Nanobody mutations against a lipocalin-like domain

The target was a lipocalin-like domain from Olivibacter domesticus.

Target sequence: MFETKNIMLKYLQVTALFLVFTSCGKDEIEHQNGYAPSYAELAGKWYTTKIKIGDKFTTNIDSCNLTSYLQFETQGQYADENQCTGLGFIGRFTLDNNIITCTDNRGIVTYKVLHFKDDDAIFYKTNFDGAETEFQIERR

Starting nanobody, numbered sequentially along the chain: QVQLQESGGGLVQAGGSLRLSCAASGNTYDIRVLGWYRQAPGKEREFVAAINRNGRTEYADSVKGRFTISRDNAKNTVYLQMNSLKPEDTAVYYCASNFGDYWGQGTQVTVSS

Co-folded model of the target and the binder:
Amino acid sequence: MFETKNIMLKYLQVTALFLVFTSCGKDEIEHQNGYAPSYAELAGKWYTTKIKIGDKFTTNIDSCNLTSYLQFETQGQYADENQCTGLGFIGRFTLDNNIITCTDNRGIVTYKVLHFKDDDAIFYKTNFDGAETEFQIERR
Amino acid sequence: QVQLQESGGGLVQAGGSLRLSCAASGNTYDIRVLGWYRQAPGKEREFVAAINRNGRTEYADSVKGRFTISRDNAKNTVYLQMNSLKPEDTAVYYCASNFGDYWGQGTQVTVSS
């Protein structure tokens, strides 16, 4: 079982790297067409399950981050509940294609939806201070 | 398990003011956000204002600058001060916890022209 999973992971990595090499002669954007959710599809509480470090997603995340969540509502309400700091923020969001733009008293945070299927998604976050994080997120 | 009790609705002339109250009781530990929604006849319920435990607020664009939400944490009570009321503010106003986990019974606000 473990050997089979490792072989599949290496094969997937080689395949992804090979695709990048075969496309390097042009401006290649493999992930340019993320999913554009509706307000109804996005609604709910979304919890981070993995973060991207280098080229891999990992579950090596502080436990308080695993209980933190983003909440989106159909009429554009937004909440960011950070269990590591105990601070909550509320504001509004808009959707433009696959870009979620959230505004609260800290400023603007954007989430680019790179993948979206049912209750699972991959978001590329640009924080109000410019910090960028890619993470896997699950609606519960 | 959470009860929300609204009060303060009534009839008021355009340009007037009203103050709504909502008291939360029961298992209030998990209440992060208290807020107000409204529903006019034949329309969908719409968001009005919200306040969280830290005192951060958000408003619908249609009420920003005229309505003020505030919170008394000791009483688990949220208030909506409504100024410069317009006939289009006429609706049943509902208190809600956590964007709709629990709802109050509603209180009628009628603004006459």

Every structure and outcome here reflects a prediction model's reading of the interface, and none was measured in a lab.

The first mutant combined Phe99Met and Gly100Thr in CDR3. Phe99 had packed against target Glu73, Gln77 and Ala79, while Gly100 had no consistent contact. Predicted binding was reduced. Met99 lay against target Gln71, Glu73, Gln77 and Tyr78, and Thr100 hydrogen-bonded to Glu73. The nanobody's Asp101 gained a salt bridge to target Lys45, but its Arg32 lost one to target Glu81. A flat ring may suit these strands better than a flexible methionine, though either mutation could have been responsible.

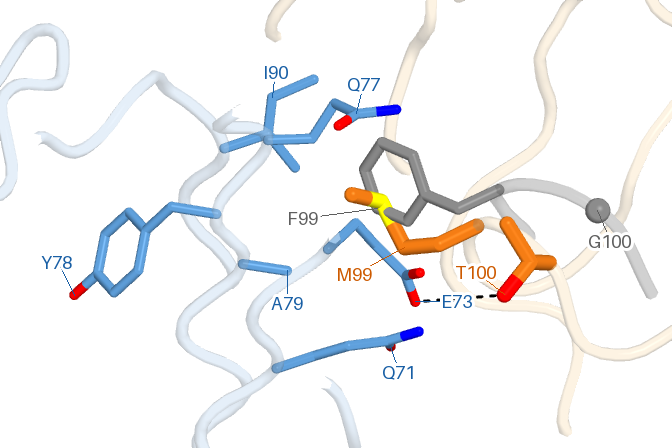
Phe99Met and Gly100Thr near target Gln71, Glu73 and Gln77, with old side chains in gray, new ones in orange and target residues in blue. The close-ups each come from a single predicted structure, whose polar contacts are dashed; only those that persist from model to model count as bonds in the text.

Next came Asn54Ala and Arg56Asn in CDR2, with Asn98Tyr in CDR3. Asn54 had hydrogen-bonded to the backbone of target Gly88, Arg56 had rested on target Phe89 and Asn105, and Asn98 had grazed target Gln71. Predicted binding was greatly reduced, and the model could not place the nanobody reliably. Alanine cannot make that side-chain hydrogen bond, and tyrosine may have been too bulky at 98.

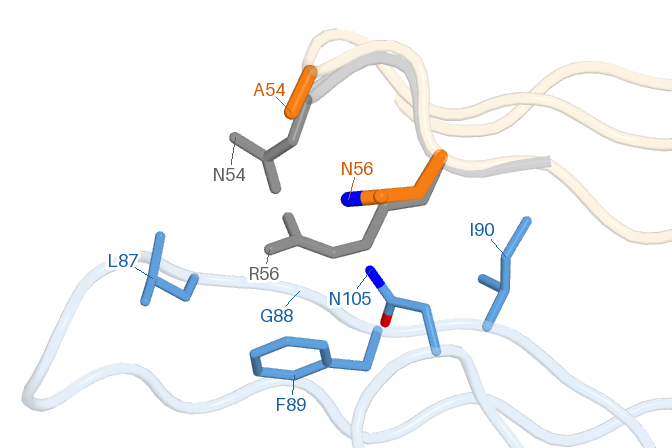
Arg56Asn and Asn54Ala, overlaid on the parent's pose, near target Gly88, Phe89 and Asn105.

Another mutant paired Ile51Val and Glu58Asp in CDR2 with Asn98Leu. Ile51 had only brushed target Ile90, as Asn98 had Gln71, whereas Glu58 had lain along target Ile90, Gly91 and Arg92. This also greatly reduced predicted binding and left the placement uncertain. The shorter aspartate might not span that stretch, or leucine might fit poorly beside the polar Gln71.

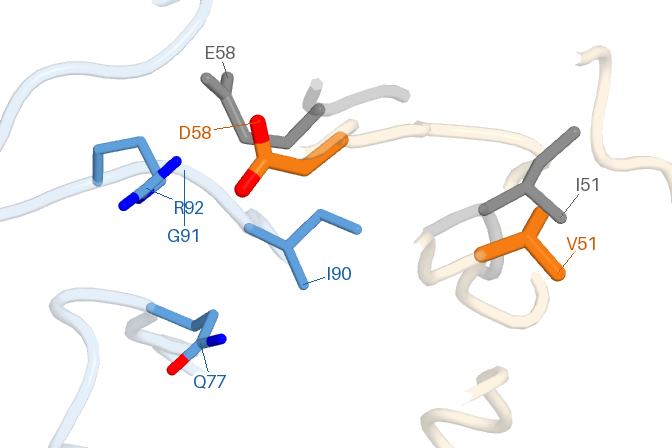
Glu58Asp and Ile51Val near target Ile90, Gly91 and Arg92.

Asn98Tyr was then combined with Phe99Leu, changing the slight contact with target Gln71 and the ring against target Glu73, Gln77 and Ala79. Predicted binding was much reduced, with no dependable complex. Every mutant with a larger, more hydrophobic residue at 98 had now fared badly, hinting at limited room there, although none changed that position alone.

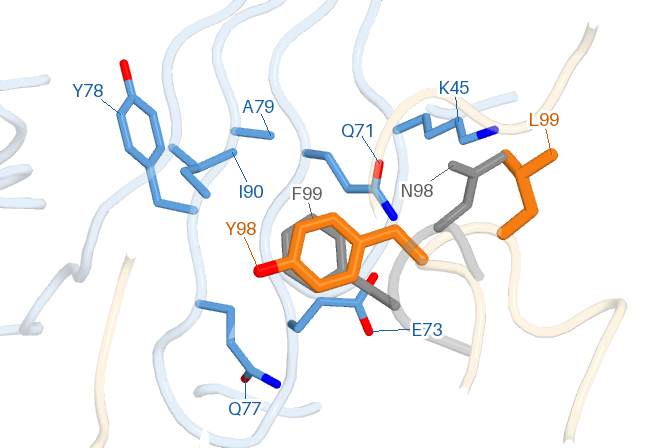
Phe99Leu and Asn98Tyr, superimposed on the parent's pose, near target Gln71, Glu73 and Gln77.

The following mutant carried Val33Ile in CDR1, plus Arg53Leu and Arg56Asn in CDR2. Val33 had just reached target Ile90, Arg53 had no regular partner, and Arg56 had leaned on target Phe89 and Asn105. Predicted binding was improved, and this became the parent. Ile33 packed against target Glu81 and Ile90, Leu53 stayed clear, and Asn56 made only light contact. Elsewhere, Asn98 gained a backbone hydrogen bond to target Gln71, and Asp101 paired with target Lys45. Arg32 gave up hydrogen bonds to target Tyr69 and Gln71 but no longer sat near the like-charged Lys45. Isoleucine's extra carbon plausibly filled space beside Ile90, though the mutations share the credit.

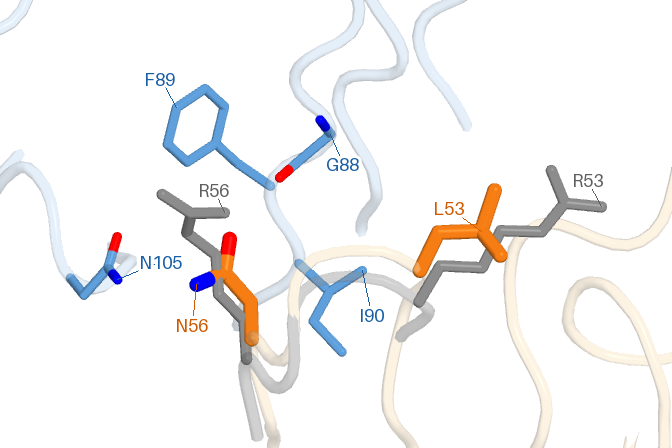
Arg56Asn and Arg53Leu, shown with target Gly88, Phe89, Ile90 and Asn105.

On this parent, Asn54Trp and Thr57Tyr put aromatics into CDR2. Asn54 had bonded to the target's Gly88 backbone, and Thr57 had skimmed target Ile90. Predicted binding was essentially unchanged, so the parent stayed. Trp54 packed on target Leu87 and Gly88, Asn56 took over the bond to Gly88, and Tyr57 remained peripheral. These gains may have offset the loss of Glu58's packing on target Ile90 and Asn98's bond to target Gln71.

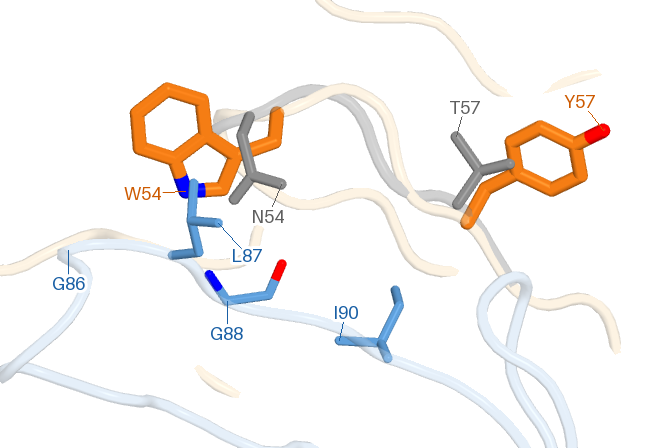
Asn54Trp and Thr57Tyr beside target Leu87, Gly88 and Ile90.

Arg32Ser, Ala50Val and Phe99Tyr touched all three CDRs. Arg32 had packed on target Glu81 and Gln83, forming a salt bridge with Glu81. Ala50 had been at the edge of target Ile90, and Phe99 had covered target Gln71, Glu73 and Gln77. The result was sharply reduced predicted binding and no trustworthy placement. Serine lacks arginine's reach and charge, while the added bulk at 50 or 99 could have crowded the interface.

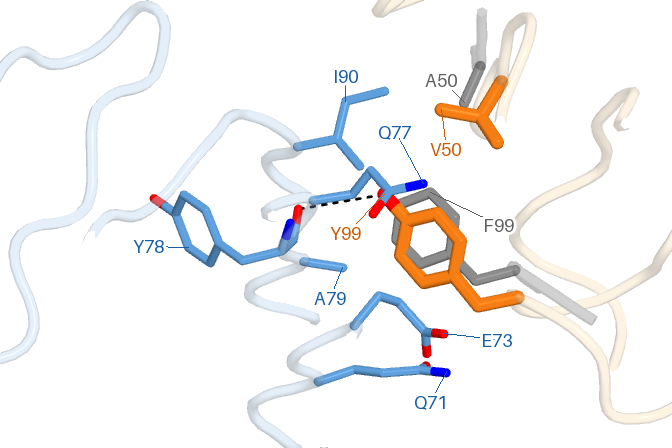
Phe99Tyr and Ala50Val near target Gln71, Glu73, Gln77 and Ile90.

Ile33Tyr was tried with Ala50Ser and Tyr59Asn, both in CDR2. Ile33 had sat against target Glu81 and Ile90, Ala50 had grazed Ile90, and Tyr59 had made a backbone hydrogen bond to target Arg92. Predicted binding was greatly reduced. Tyr33 added packing on target Ala79 and a hydrogen bond to Glu81, Ser50 stayed marginal, and Asn59 lost contact. The salt bridges from Glu58 to target Arg92 and from Asp101 to target Lys45 disappeared, as did Asn98's bond to target Gln71. The large ring may have won local contacts by displacing the rest of the nanobody.

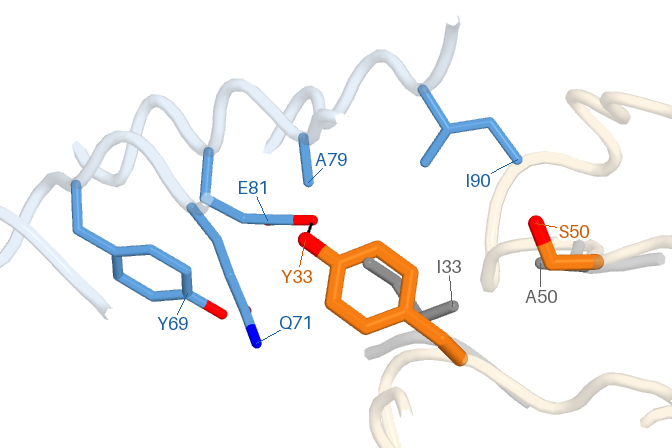
Ile33Tyr and Ala50Ser near target Ala79, Glu81 and Ile90.

Asn54Trp returned alongside Phe99Leu, replacing the hydrogen bond to target Gly88 and the ring over target Gln71, Glu73 and Gln77. This left predicted binding about the same, and neither mutation was kept. Trp54 spread across target Gly86, Leu87 and Gly88, while Leu99 still reached Gln71 and Glu73. Framework Tyr37 bonded to target Gln77, and Glu58 lost its salt bridge to target Arg92. Leucine seemed tolerable at 99, which cast more suspicion on Tyr98 in their earlier pairing.

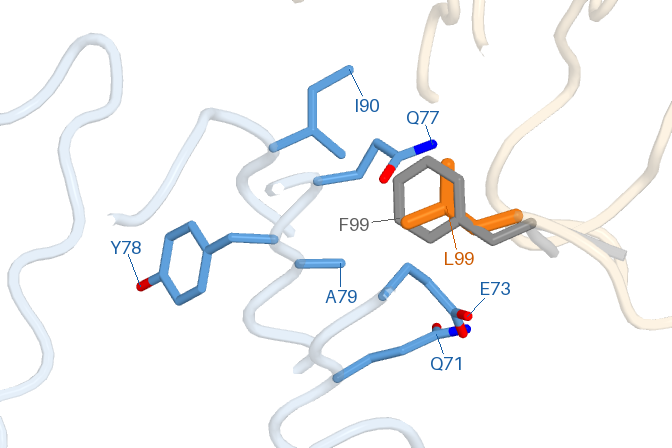
Phe99Leu near target Gln71, Glu73 and Gln77.

Arg32Gln and Ile51Leu altered the salt bridge to target Glu81 and a faint contact with target Ile90. Predicted binding was reduced. Gln32 still packed on Glu81 but lost the charge pairing and the contact with target Gln83, while Leu51 remained marginal. The shorter, neutral residue at 32 was the likelier cause.

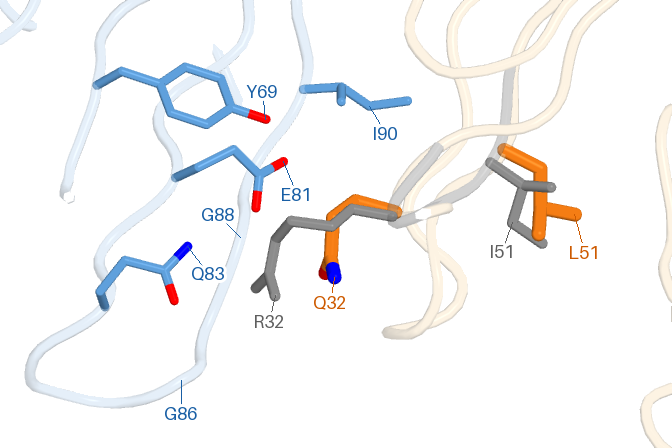
Arg32Gln and Ile51Leu near target Glu81, Gln83 and Ile90.

The next pair was Asn52Trp in CDR2 and Asp101Gln in CDR3. Asn52 had hydrogen-bonded to the target's Gly88 backbone, and Asp101 had paired with target Lys45. Predicted binding was heavily reduced, and no convincing complex emerged. Tryptophan may not fit where a small amide approached the strand, and glutamine cannot form a salt bridge. Either could have been enough.

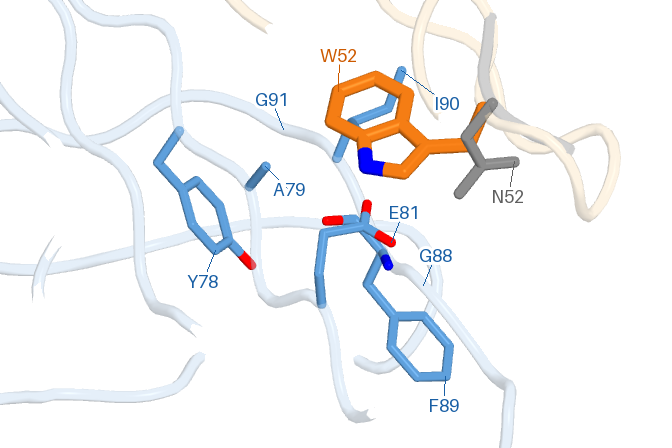
Asn52Trp, overlaid on the parent's pose, near target Gly88, Phe89 and Ile90.

Arg32His, Ile51Met and Asn54Lys followed. The old residues had respectively contacted target Glu81 and Gln83, brushed target Ile90, and bonded to target Gly88. Here predicted binding was reduced. His32 packed on Glu81 and hydrogen-bonded to Gln83, Met51 hardly engaged, and Lys54 rested on target Leu87 without the backbone bond. Since the Trp54 mutants had tolerated losing that bond, the missing arginine seemed the stronger suspect.

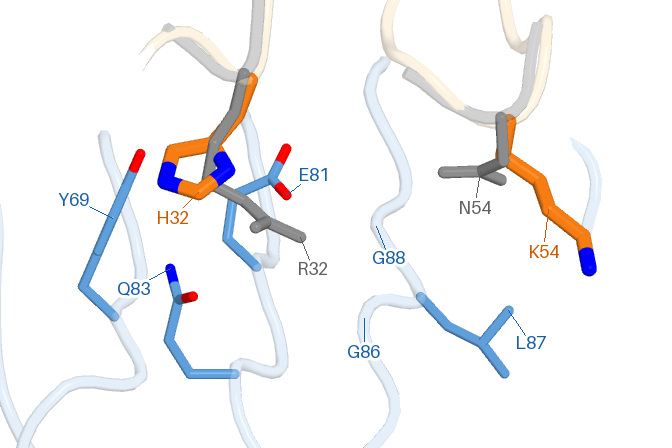
Arg32His and Asn54Lys near target Glu81, Gln83, Leu87 and Gly88.

Arg32Tyr, Asn54Gln and Asp101Ser changed the partners of target Glu81, Gly88 and Lys45. Predicted binding was greatly reduced, and the model settled on no reliable arrangement. Removing charged partners for both Glu81 and Lys45 probably cost more than the neutral replacements could recover.

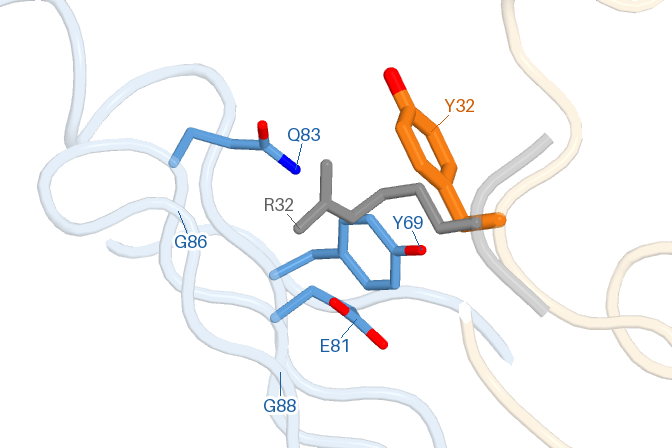
Arg32Tyr near target Tyr69, Glu81 and Gln83.

Another mutant combined Asn56Ile and Asn98Ser. Asn56 had lightly touched target Gly88, Phe89, Ile90 and Asn105, and Asn98 had made a backbone hydrogen bond to target Gln71. Predicted binding was roughly unchanged, and the parent was retained. Ile56 packed on Ile90 and Asn105, while Ser98 kept the backbone bond and added a hydrogen bond to target Lys45. Tyr29 reached target Thr67, but Arg32 lost its packing on target Glu81. Serine's acceptability fitted the idea that 98 needs a small polar residue.

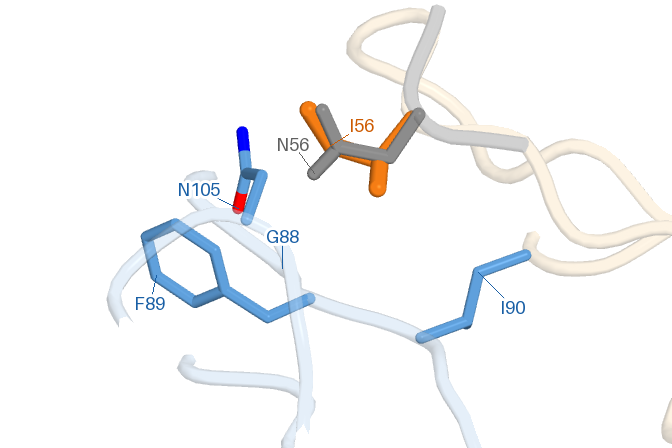
Asn56Ile beside target Gly88, Phe89, Ile90 and Asn105.

Leu53Arg, a return to the starting residue, came with Tyr59Ser. Leu53 had no lasting target contact, and Tyr59 had bonded through its backbone to target Arg92. Predicted binding was improved, making this the new parent. Neither new residue held a contact, and Arg32 lost its salt bridge to target Glu81. Tyr37 bonded to target Gln77, but it had also done so in several poorer mutants. The contacts did not explain this gain.

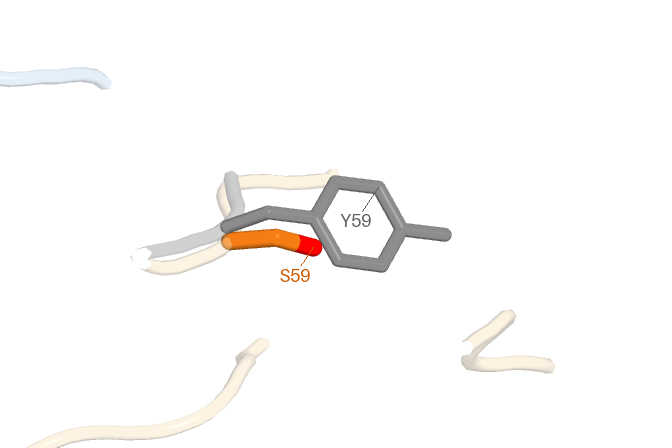
Tyr59Ser, with no target residue close enough to be drawn.

From there, Asn52Arg, Asn54Trp and Asn56Tyr enlarged CDR2. Asn52 and Asn54 had both bonded to the target's Gly88 backbone, Asn54 had also packed on target Leu87, and Asn56 had rested on target Phe89. Predicted binding was drastically reduced, with no credible placement. Trp54 had been tolerated before, so crowding from Arg52, Tyr56 or the combination seemed more likely.

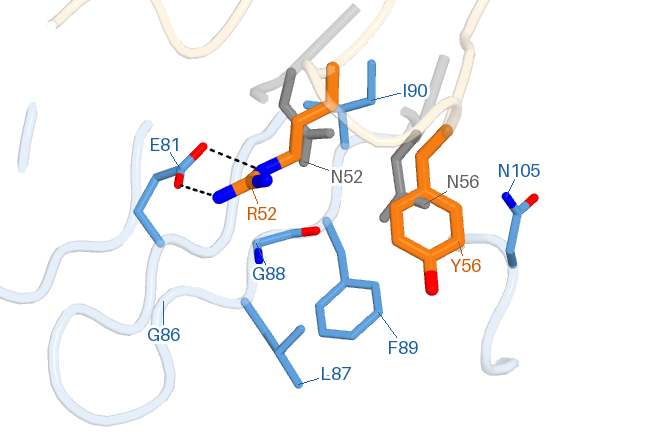
Asn52Arg and Asn56Tyr near target Leu87, Gly88 and Phe89.

Phe99Leu was also paired with Asp101Trp. Phe99 had packed on target Gln71, Glu73 and Gln77, and Asp101 had formed the salt bridge to target Lys45. Predicted binding was greatly reduced. Leu99 kept Gln71 and Gln77, while Trp101 lay against target Gly44 with no charge pairing. As Leu99 had been tolerated on the previous parent, losing the aspartate was the probable cause.

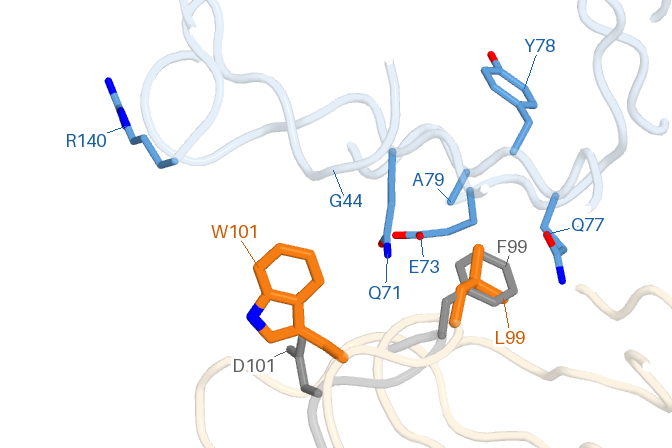
Phe99Leu and Asp101Trp near target Gly44, Gln71, Glu73 and Gln77.

The best design overall carried Val33Ile, Arg56Asn and Tyr59Ser, with Arg53 restored. Its predicted binding was greatly improved over the start, although the modelled interface was only moderately confident.

Final sequence: QVQLQESGGGLVQAGGSLRLSCAASGNTYDIRILGWYRQAPGKEREFVAAINRNGNTESADSVKGRFTISRDNAKNTVYLQMNSLKPEDTAVYYCASNFGDYWGQGTQVTVSS

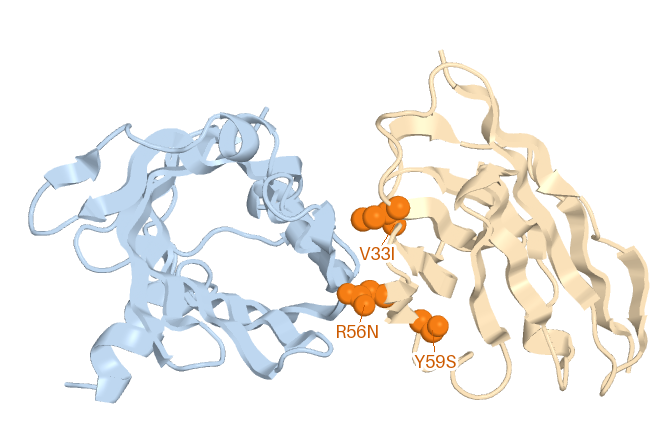
The final complex, with the target in pale blue, the nanobody in pale orange and side chains that differ from the start as orange spheres.

Taken together, the predictions favored a nanobody lying across the target's strands with modestly sized side chains. Along target Leu87 to Arg92, that meant a medium aliphatic residue at 33 against Ile90, a small hydrogen-bonding Asn52 at the Gly88 backbone, and the long, acidic Glu58 beside Arg92. Positions 54 and 56 were more forgiving, accepting tryptophan and isoleucine respectively without a net gain.

In CDR3, the predictions favored a small polar residue at 98, a hydrophobic one such as phenylalanine at 99 over target Gln71, Glu73 and Gln77, and aspartate at 101 facing target Lys45. Framework Tyr37, Arg45 and Phe47 supplied contacts with target Gln75 and Gln77 but were never varied. Arginine was preferred at 32, near target Glu81 and Gln83, though its salt bridge was absent from the best design and cannot be the whole reason.

The predictions disfavored replacing Arg32 or Asp101, shortening Glu58, and putting bulky residues at 33, 52 or 98. All of these came in combination with other mutations, so they remain patterns rather than isolated effects.